Editing a minibinder against a Simiduia tRNA-uridine aminocarboxypropyltransferase

The target was a tRNA-modifying enzyme from Simiduia, tRNA-uridine aminocarboxypropyltransferase, or possibly one domain of it.

Target sequence: MRALCPHCRLSATACLCASAVPLRAATELLVLQHPDEVRHPKNTLRLARLCLPEIQVRVGESPQDFADLPQWIGSRRALLCYPDDTSATLEQVAPPELLIFIDATWRKAYKILQLNPWLQALPRCHFDAAPEGDYRLRKTSRAGGLSTLEAIAYGLNCVESADYSALNQLQALWVERMQGFMPEDVRQRYEP

Its site combined a hydrophobic surface, formed by W174, M178, F181, M182 and P183, with a loop running from R39 through H40 and P41 to K42. Basic target residues such as R9, K108 and K139 added positive charge.

Starting binder, 64 residues: NYSKKELEMYDILMKFYELDSDDENYKEMTKEDFEELAKEVEDFENENAKLFFEMMRDLSYGDD

This is the structural model for those sequences.
Amino acid sequence: MRALCPHCRLSATACLCASAVPLRAATELLVLQHPDEVRHPKNTLRLARLCLPEIQVRVGESPQDFADLPQWIGSRRALLCYPDDTSATLEQVAPPELLIFIDATWRKAYKILQLNPWLQALPRCHFDAAPEGDYRLRKTSRAGGLSTLEAIAYGLNCVESADYSALNQLQALWVERMQGFMPEDVRQRYEP
Amino acid sequence: NYSKKELEMYDILMKFYELDSDDENYKEMTKEDFEELAKEVEDFENENAKLFFEMMRDLSYGDD
Repeated sequence: MRALCPHCRLSATACLCASAVPLRAATELLVLQHPDEVRHPKNTLRLARLCLPEIQVRVGESPQDFADLPQWIGSRRALLCYPDDTSATLEQVAPPELLIFIDATWRKAYKILQLNPWLQALPRCHFDAAPEGDYRLRKTSRAGGLSTLEAIAYGLNCVESADYSALNQLQALWVERMQGFMPEDVRQRYEP
Repeated sequence: NYSKKELEMYDILMKFYELDSDDENYKEMTKEDFEELAKEVEDFENENAKLFFEMMRDLSYGDD
């Protein structure tokens, strides 16, 4: 039986725990994760949790999967990071106590939103000045899309006026680790 | 250098890795798919190819 890190669940050759800088967020974080993302190897929520273990994750799609969340959220001021015609610019609003992200493809995030009236009722935000995403090992259907890790880092930076770039650095290190196991011609597909 | 079979593994696994589950070219790797591919990986000579396979499997099914 191969030994896996008890924290990140990767073998010693792939483990990044020694490189994960512990971070503290004053803003609480909730991620609603679609079941299809849980086993997707490109998922960056795993990396974000190495630095921010207090991130709350709920896997599901339907109201039954999230039944505890309206009560858990309670009276806290929460914003759902979901860009649309009604969303407010996060850079310009009062800081929330809780940021909520959906870790899913756009279509599946929309379905999660449509299925959950409590989620629909939350005020929504988007990012005005976020840089383009830099997770080069994925192909995005939208230009400049952020990974879940990148969205969390930027959202916390905005809300707290604090530097969360250690998250982005861990993602970059992960990309380098993955590329180290690839042939040169495969590796070149993902270079700028 | 990498064998033809090793390079085929990278093509399969990177399509699984790089694409969204909604992409028309997305090909999911189930646990059974990894188990079937593991039989070929046993014969690989390139150590990076073996380690890449194990890492990809662990990212998806390491808790199982």

The binder met this site with its first helix, the loop after it, its third helix and its acidic tail. None of these binders was made or assayed, so all structures and outcomes are computed predictions. Each candidate was built on the best design so far and compared with it.

The first candidate carried Y2F. Of the two, the starting design and this variant, neither was predicted to be the better binder. Either ring rested against target P183 from the binder's opening loop, which suggests that the tyrosine hydroxyl added little. The edit was not kept.

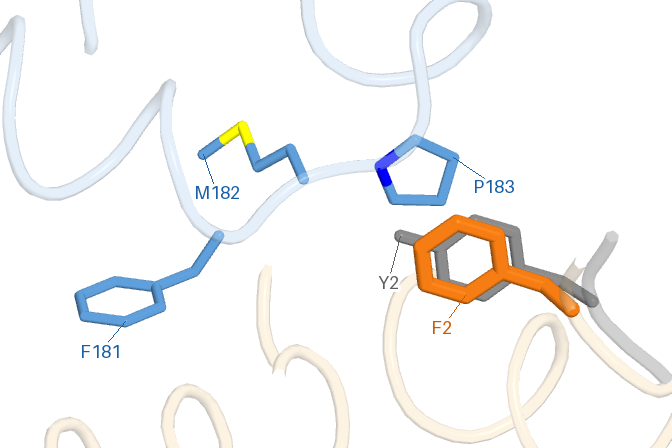
Binder edit Y2F beside target F181, M182 and P183, with the old side chain gray, the new one orange and target residues blue. Dashes in these pictures mark polar contacts in a single prediction; the description keeps to bonds found in a majority of the models.

With D64L, the modelled complex stayed about as stable as before. The binder's last residue traded its salt bridge to target R39 for simple packing against that arginine. Neighboring binder D63 took up a salt bridge to R39, which may have covered the loss. D64 was retained.

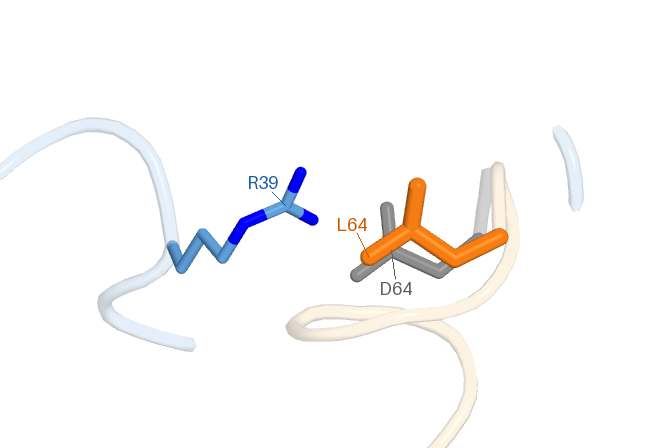
Binder edit D64L beside target R39.

For M56L with R57E, predicted binding went down sharply. In the binder's third helix, M56 had lain against target P41, while R57 had no lasting contact with the target. The variant could not be placed reliably. A branched leucine may fit poorly where flexible methionine sat, but the charge reversal could also have been responsible. Both edits were dropped.

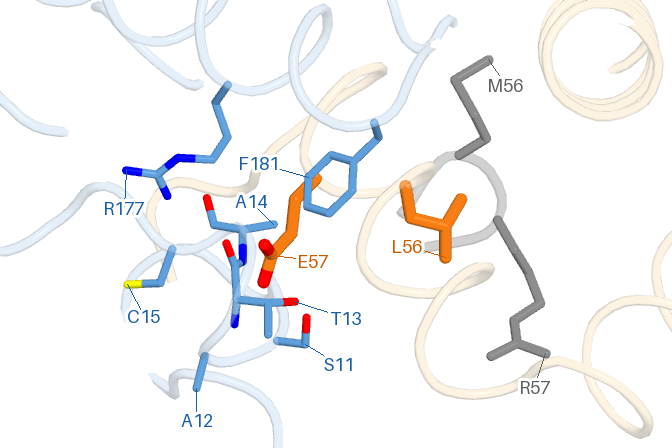
Binder edits M56L and R57E laid onto the earlier pose, with target S11 through C15, R177 and F181.

D11R with L19H left the design a weaker binder in the prediction. Binder D11, in the first helix, had formed a salt bridge with target R189, and arginine, sharing that partner's charge, found no steady contact. Binder loop residue L19 had touched target K139 and hydrogen-bonded through its backbone to target H40, whereas histidine only grazed target H40 and T140. Binder F16 also lost its hold on target H40 and P41. Either edit could have caused the decline, and neither was kept.

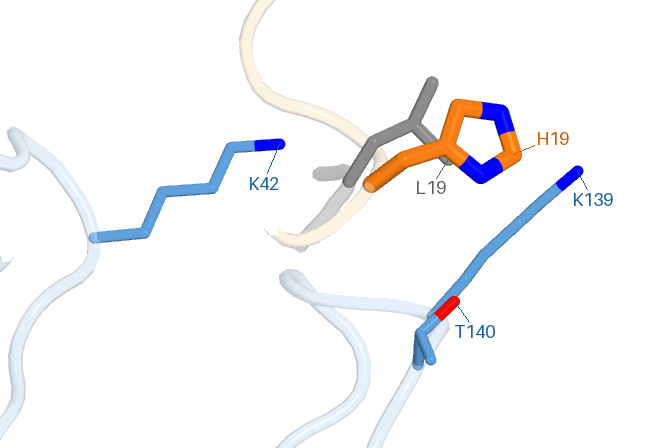
Binder edit L19H near target K42, K139 and T140.

The expected effect of L7A with N48F on affinity was strongly detrimental. Binder L7 in the first helix had touched target P183, and binder N48 in the third had touched target F181. No dependable bound arrangement emerged afterwards. Alanine may have removed useful packing, or phenylalanine may have crowded its neighbors, but the pair did not separate these possibilities. It was discarded.

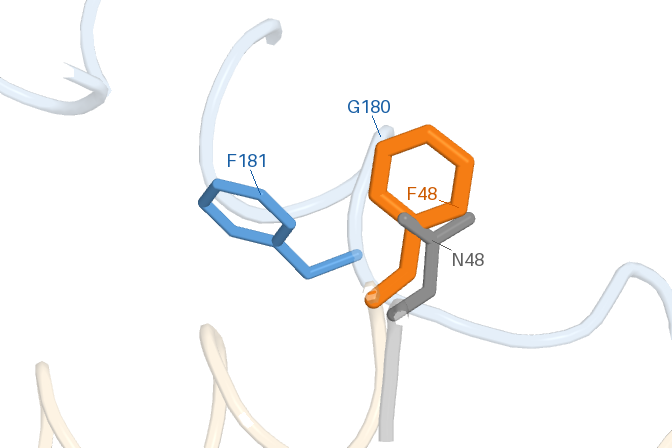
Binder edit N48F beside target G180 and F181.

Between the best design so far and the D22L variant, the better predicted binder was the existing design, by a wide margin. Binder D22, in the loop after the first helix, had hydrogen-bonded to target T105. A leucine side chain cannot make that bond, and it found no stable partner. Binder F16 and Y17 also lost hydrogen bonds to target H40 and Y135, respectively, suggesting that the aspartate helped position this whole stretch. D22 stayed.

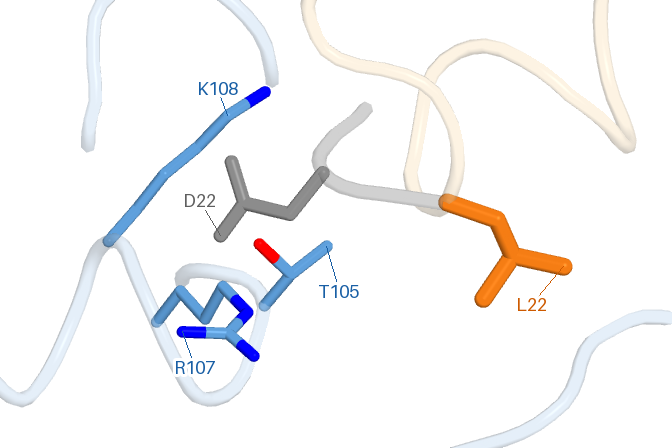
Binder edit D22L near target T105, R107 and K108.

Owing to L59D, the complex was predicted to weaken greatly. Binder L59, in the third helix, had nestled among target L10, P41 and W174, with a backbone hydrogen bond to target R46. The variant had no convincing position on the target. A likely reason is the cost of stripping water from a charged group to set it among nonpolar side chains. The edit was dropped.

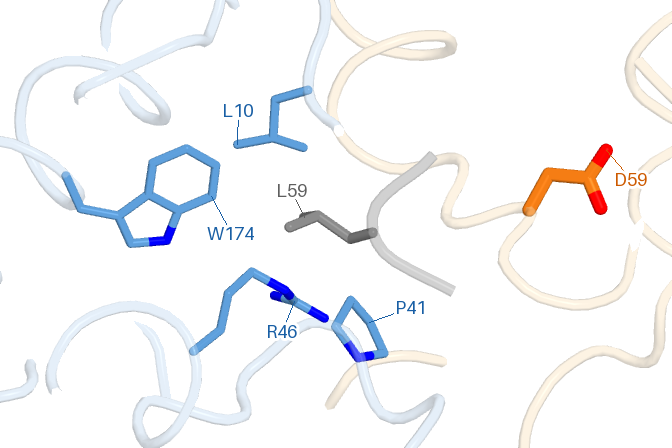
Binder edit L59D laid onto the earlier pose, with target L10, P41, R46 and W174.

For F16W, predicted binding went up. In the binder's first helix, phenylalanine had touched target P41 and made a backbone hydrogen bond to target H40. Tryptophan kept these and added packing and further hydrogen bonding with H40. Its larger ring, which carries an NH donor, plausibly suited this partly polar loop. Nearby, binder D22 gained hydrogen bonds to the backbone of target W106 and R107, while binder D20 lost its salt bridge to target K42. This candidate became the best design so far.

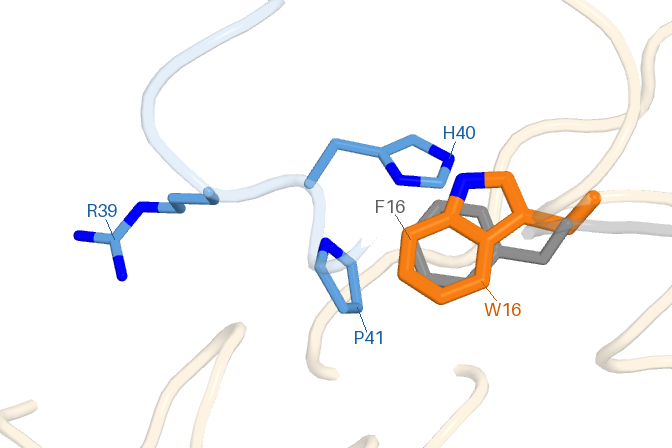
Binder edit F16W beside target R39, H40 and P41.

S21D with Y61F left a far weaker predicted binder. Binder loop residue S21 had hydrogen-bonded to target K108, and aspartate made a salt bridge there along with a hydrogen bond to target T105. In the third helix, however, phenylalanine only brushed target R39, where tyrosine had rested, and binder W16 lost its grip on target H40. Those losses may have outweighed the new salt bridge, though neither edit was isolated. Both were dropped.

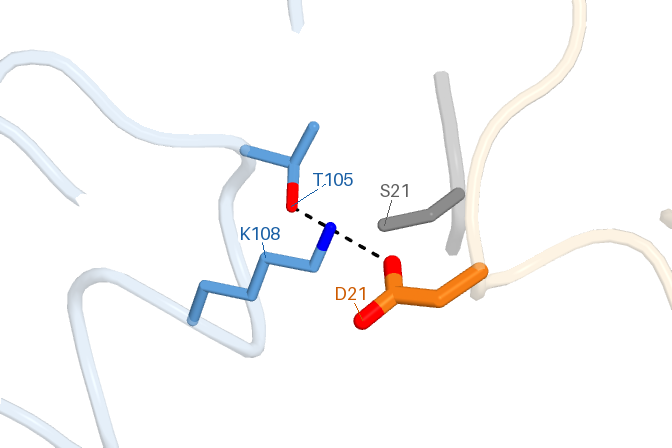
Binder edit S21D beside target T105 and K108.

The expected effect of L51N with L59A on affinity was beneficial. Both lay in the binder's third helix. N51 preserved leucine's contact with target F181, touched target T13 and added a hydrogen bond to target R2. A59 still met target P41 and W174 but gave up leucine's packing with target R9, L10 and R46. Binder E18 and L19 gained backbone hydrogen bonds to target K42 and H40, respectively, although binder W16 lost its added hydrogen bond and binder E18 its backbone pairing with target K139.

Asparagine may have suited the polar rim of the hydrophobic surface, and alanine may have let the helix settle without burying a charge as aspartate would. The credit belonged to the pair, and both edits were carried forward with F16W.

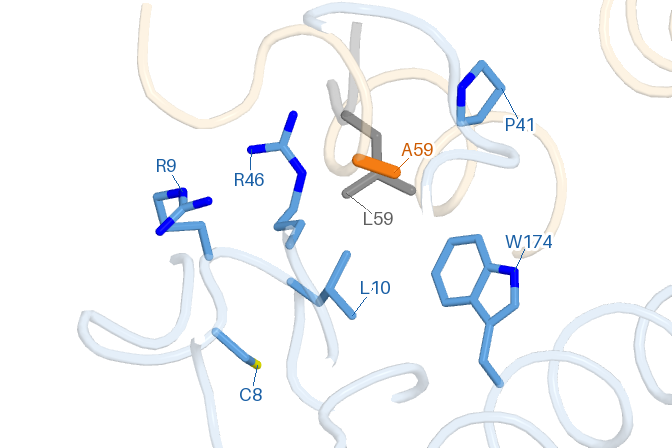
Binder edit L59A among target R9, L10, P41, R46 and W174.

Of the best design so far and its D64E variant, neither was computed to bind better. The longer glutamate kept the tail's salt bridge to target R39 and added some packing, and binder D63 also paired with that arginine. The chain end was probably mobile enough for such additions to matter little. The edit was not kept.

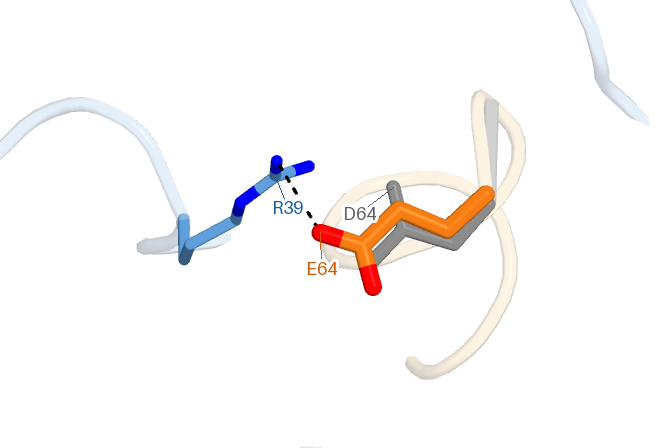
Binder edit D64E beside target R39.

Owing to S21P with N25K, the modelled complex weakened severely. Binder S21 had touched target D36 and hydrogen-bonded to target K108, while binder N25, also a loop residue, had no regular partner on the target. The variant's placement was uncertain. Proline removes the hydroxyl and restricts the backbone, and lysine adds positive charge to a loop facing basic residues, so either could have interfered. Both were discarded.

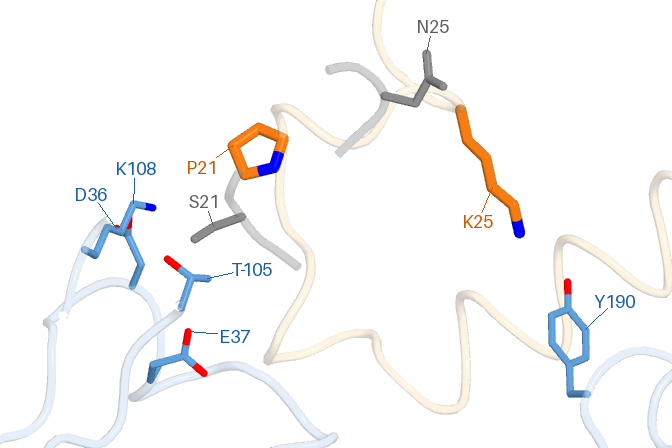
Binder edits S21P and N25K laid onto the earlier pose, with target D36, E37, T105, K108 and Y190.

For E47L, predicted binding fell steeply. Binder E47, in the third helix, had formed a salt bridge with target R2, and leucine made no lasting contact. The binder shifted on the target, its W16 losing the backbone bond to target H40 and its Y17 losing a hydrogen bond to target W174 and packing with target M178. The charge pair appeared to help orient the whole binder. E47 stayed.

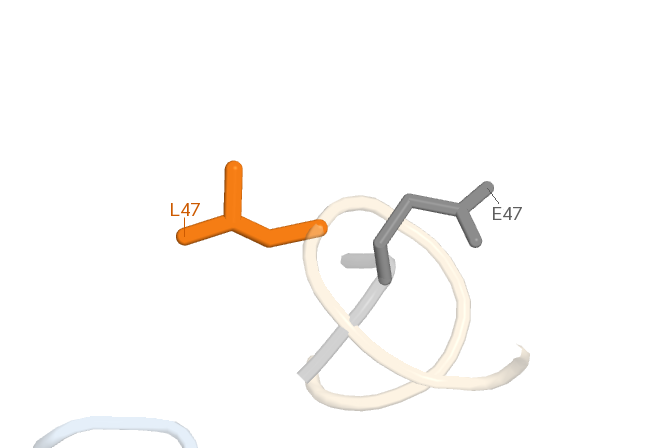
Binder edit E47L, with the old binder laid onto the new pose and no target residue close enough to be drawn.

L19Y with D20G left an about equally good binder in the prediction. Tyrosine kept the loop's backbone hydrogen bond to target H40 and reached target T140, while glycine retained only a trace of aspartate's contact with target T105. The small gains and losses may have balanced, or these side chains may have mattered less than their backbone. Neither edit was carried forward.

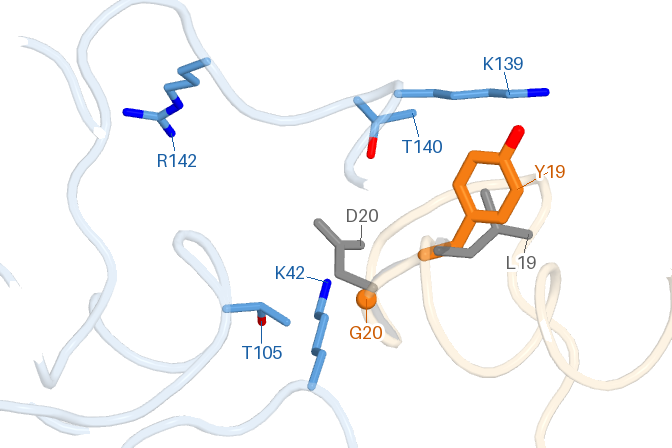
Binder edits L19Y and D20G near target K42, T105, K139, T140 and R142.

From N48D with D64E, no appreciable effect on affinity was expected. Aspartate, similar in size to asparagine, still lay against target F181, and glutamate again kept the salt bridge to target R39. Around target R2, binder D58 gained a salt bridge, but binder N51 lost its hydrogen bond and binder R57 brought a like charge close. These changes may have cancelled, and the pair was not kept.

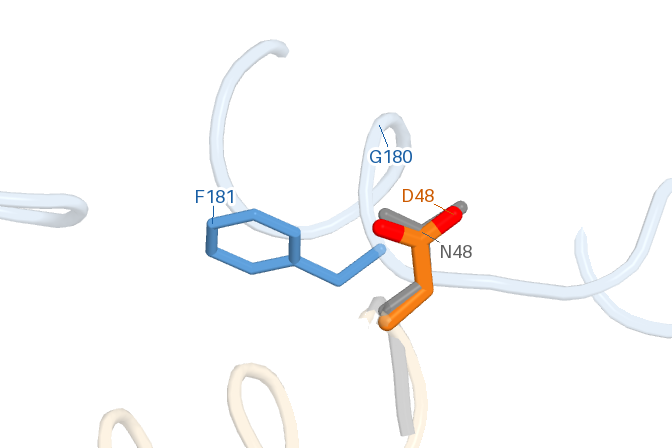
Binder edit N48D beside target G180 and F181.

Between the best design so far and a variant carrying Y10D and A59S, the prediction heavily favored the existing design. Binder Y10, in the first helix, had spread across target F181, M182, P183 and V186 and hydrogen-bonded to the backbone of F181. Binder A59 had met target P41 and W174. No reliable complex was obtained for the variant. Replacing a broad ring with a short acid seemed the larger disruption, but both edits put polar groups against nonpolar surface. Both were dropped.

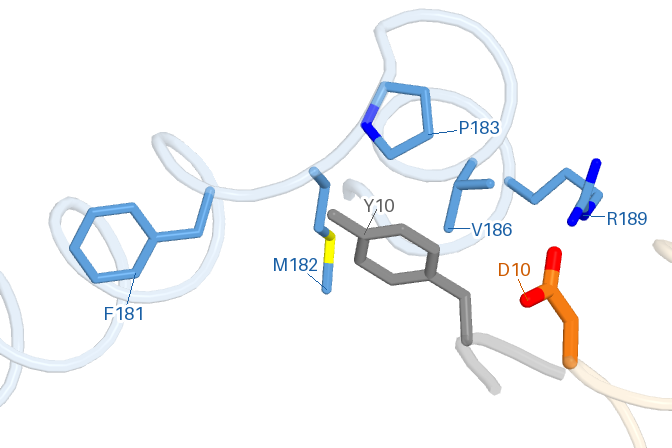
Binder edit Y10D laid onto the earlier pose, with target F181, M182, P183, V186 and R189.

Owing to L7I, the complex was predicted to become much weaker. Binder L7 by then only skimmed target P183, and isoleucine made no steady contact, a difference too small to explain the result. Farther away, binder W16 lost its backbone bond to target H40, and binder Y17 lost its bond to target W174 and its packing with target M178. Isoleucine branches close to the backbone and may have disturbed how the first helix sat. L7 stayed.

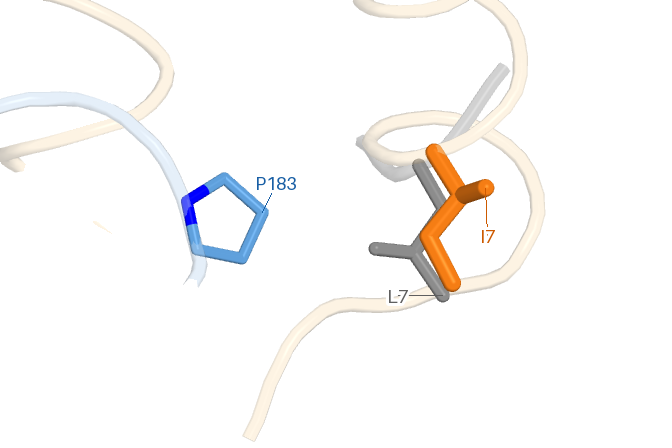
Binder edit L7I beside target P183.

The best design overall carried F16W, L51N and L59A. It was predicted to bind far better than the start, and its interface was modelled with confidence.

Final sequence: NYSKKELEMYDILMKWYELDSDDENYKEMTKEDFEELAKEVEDFENENAKNFFEMMRDASYGDD

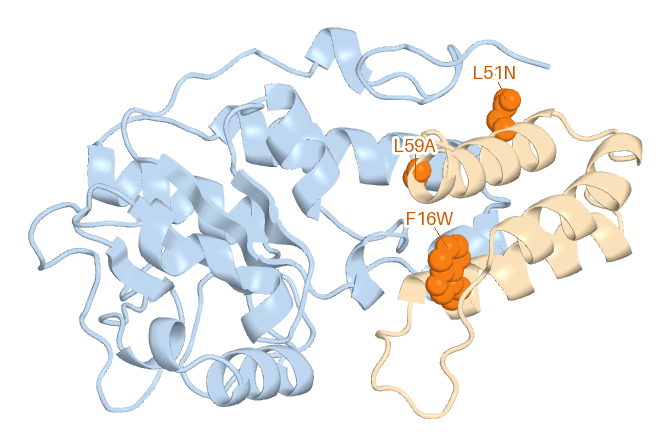
The whole final complex, with the target pale blue, the binder pale orange and the side chains changed by F16W, L51N and L59A as orange spheres.

For this target, the predictions favored aromatic and flexible nonpolar side chains over its surface from W174 to P183, supplied by binder Y10, M14, Y17, F52, M55 and M56. Several of these were never edited, so their roles rest on modelled contacts alone. Against target H40 and P41, tryptophan was preferred to phenylalanine at binder position 16, whose backbone bond to H40 disappeared in every poorer candidate that could still be placed. In the binder's third helix, a polar asparagine at 51 and a small alanine at 59 were favored as a pair.

Around that core, the predictions favored acids at binder position 22, facing target T105 and K108, and at binder position 47, facing target R2, along with leucine at binder position 7. Binder positions 2 and 64 tolerated the edits tried, as did 19, 20 and 48 in some combinations, without gain. The single edits to avoid were leucine in place of binder D22 or E47, aspartate at 59 and isoleucine at 7. The pairs M56L with R57E, D11R with L19H, L7A with N48F, S21D with Y61F, S21P with N25K, and Y10D with A59S were also disfavored, though the share of each edit remained unresolved.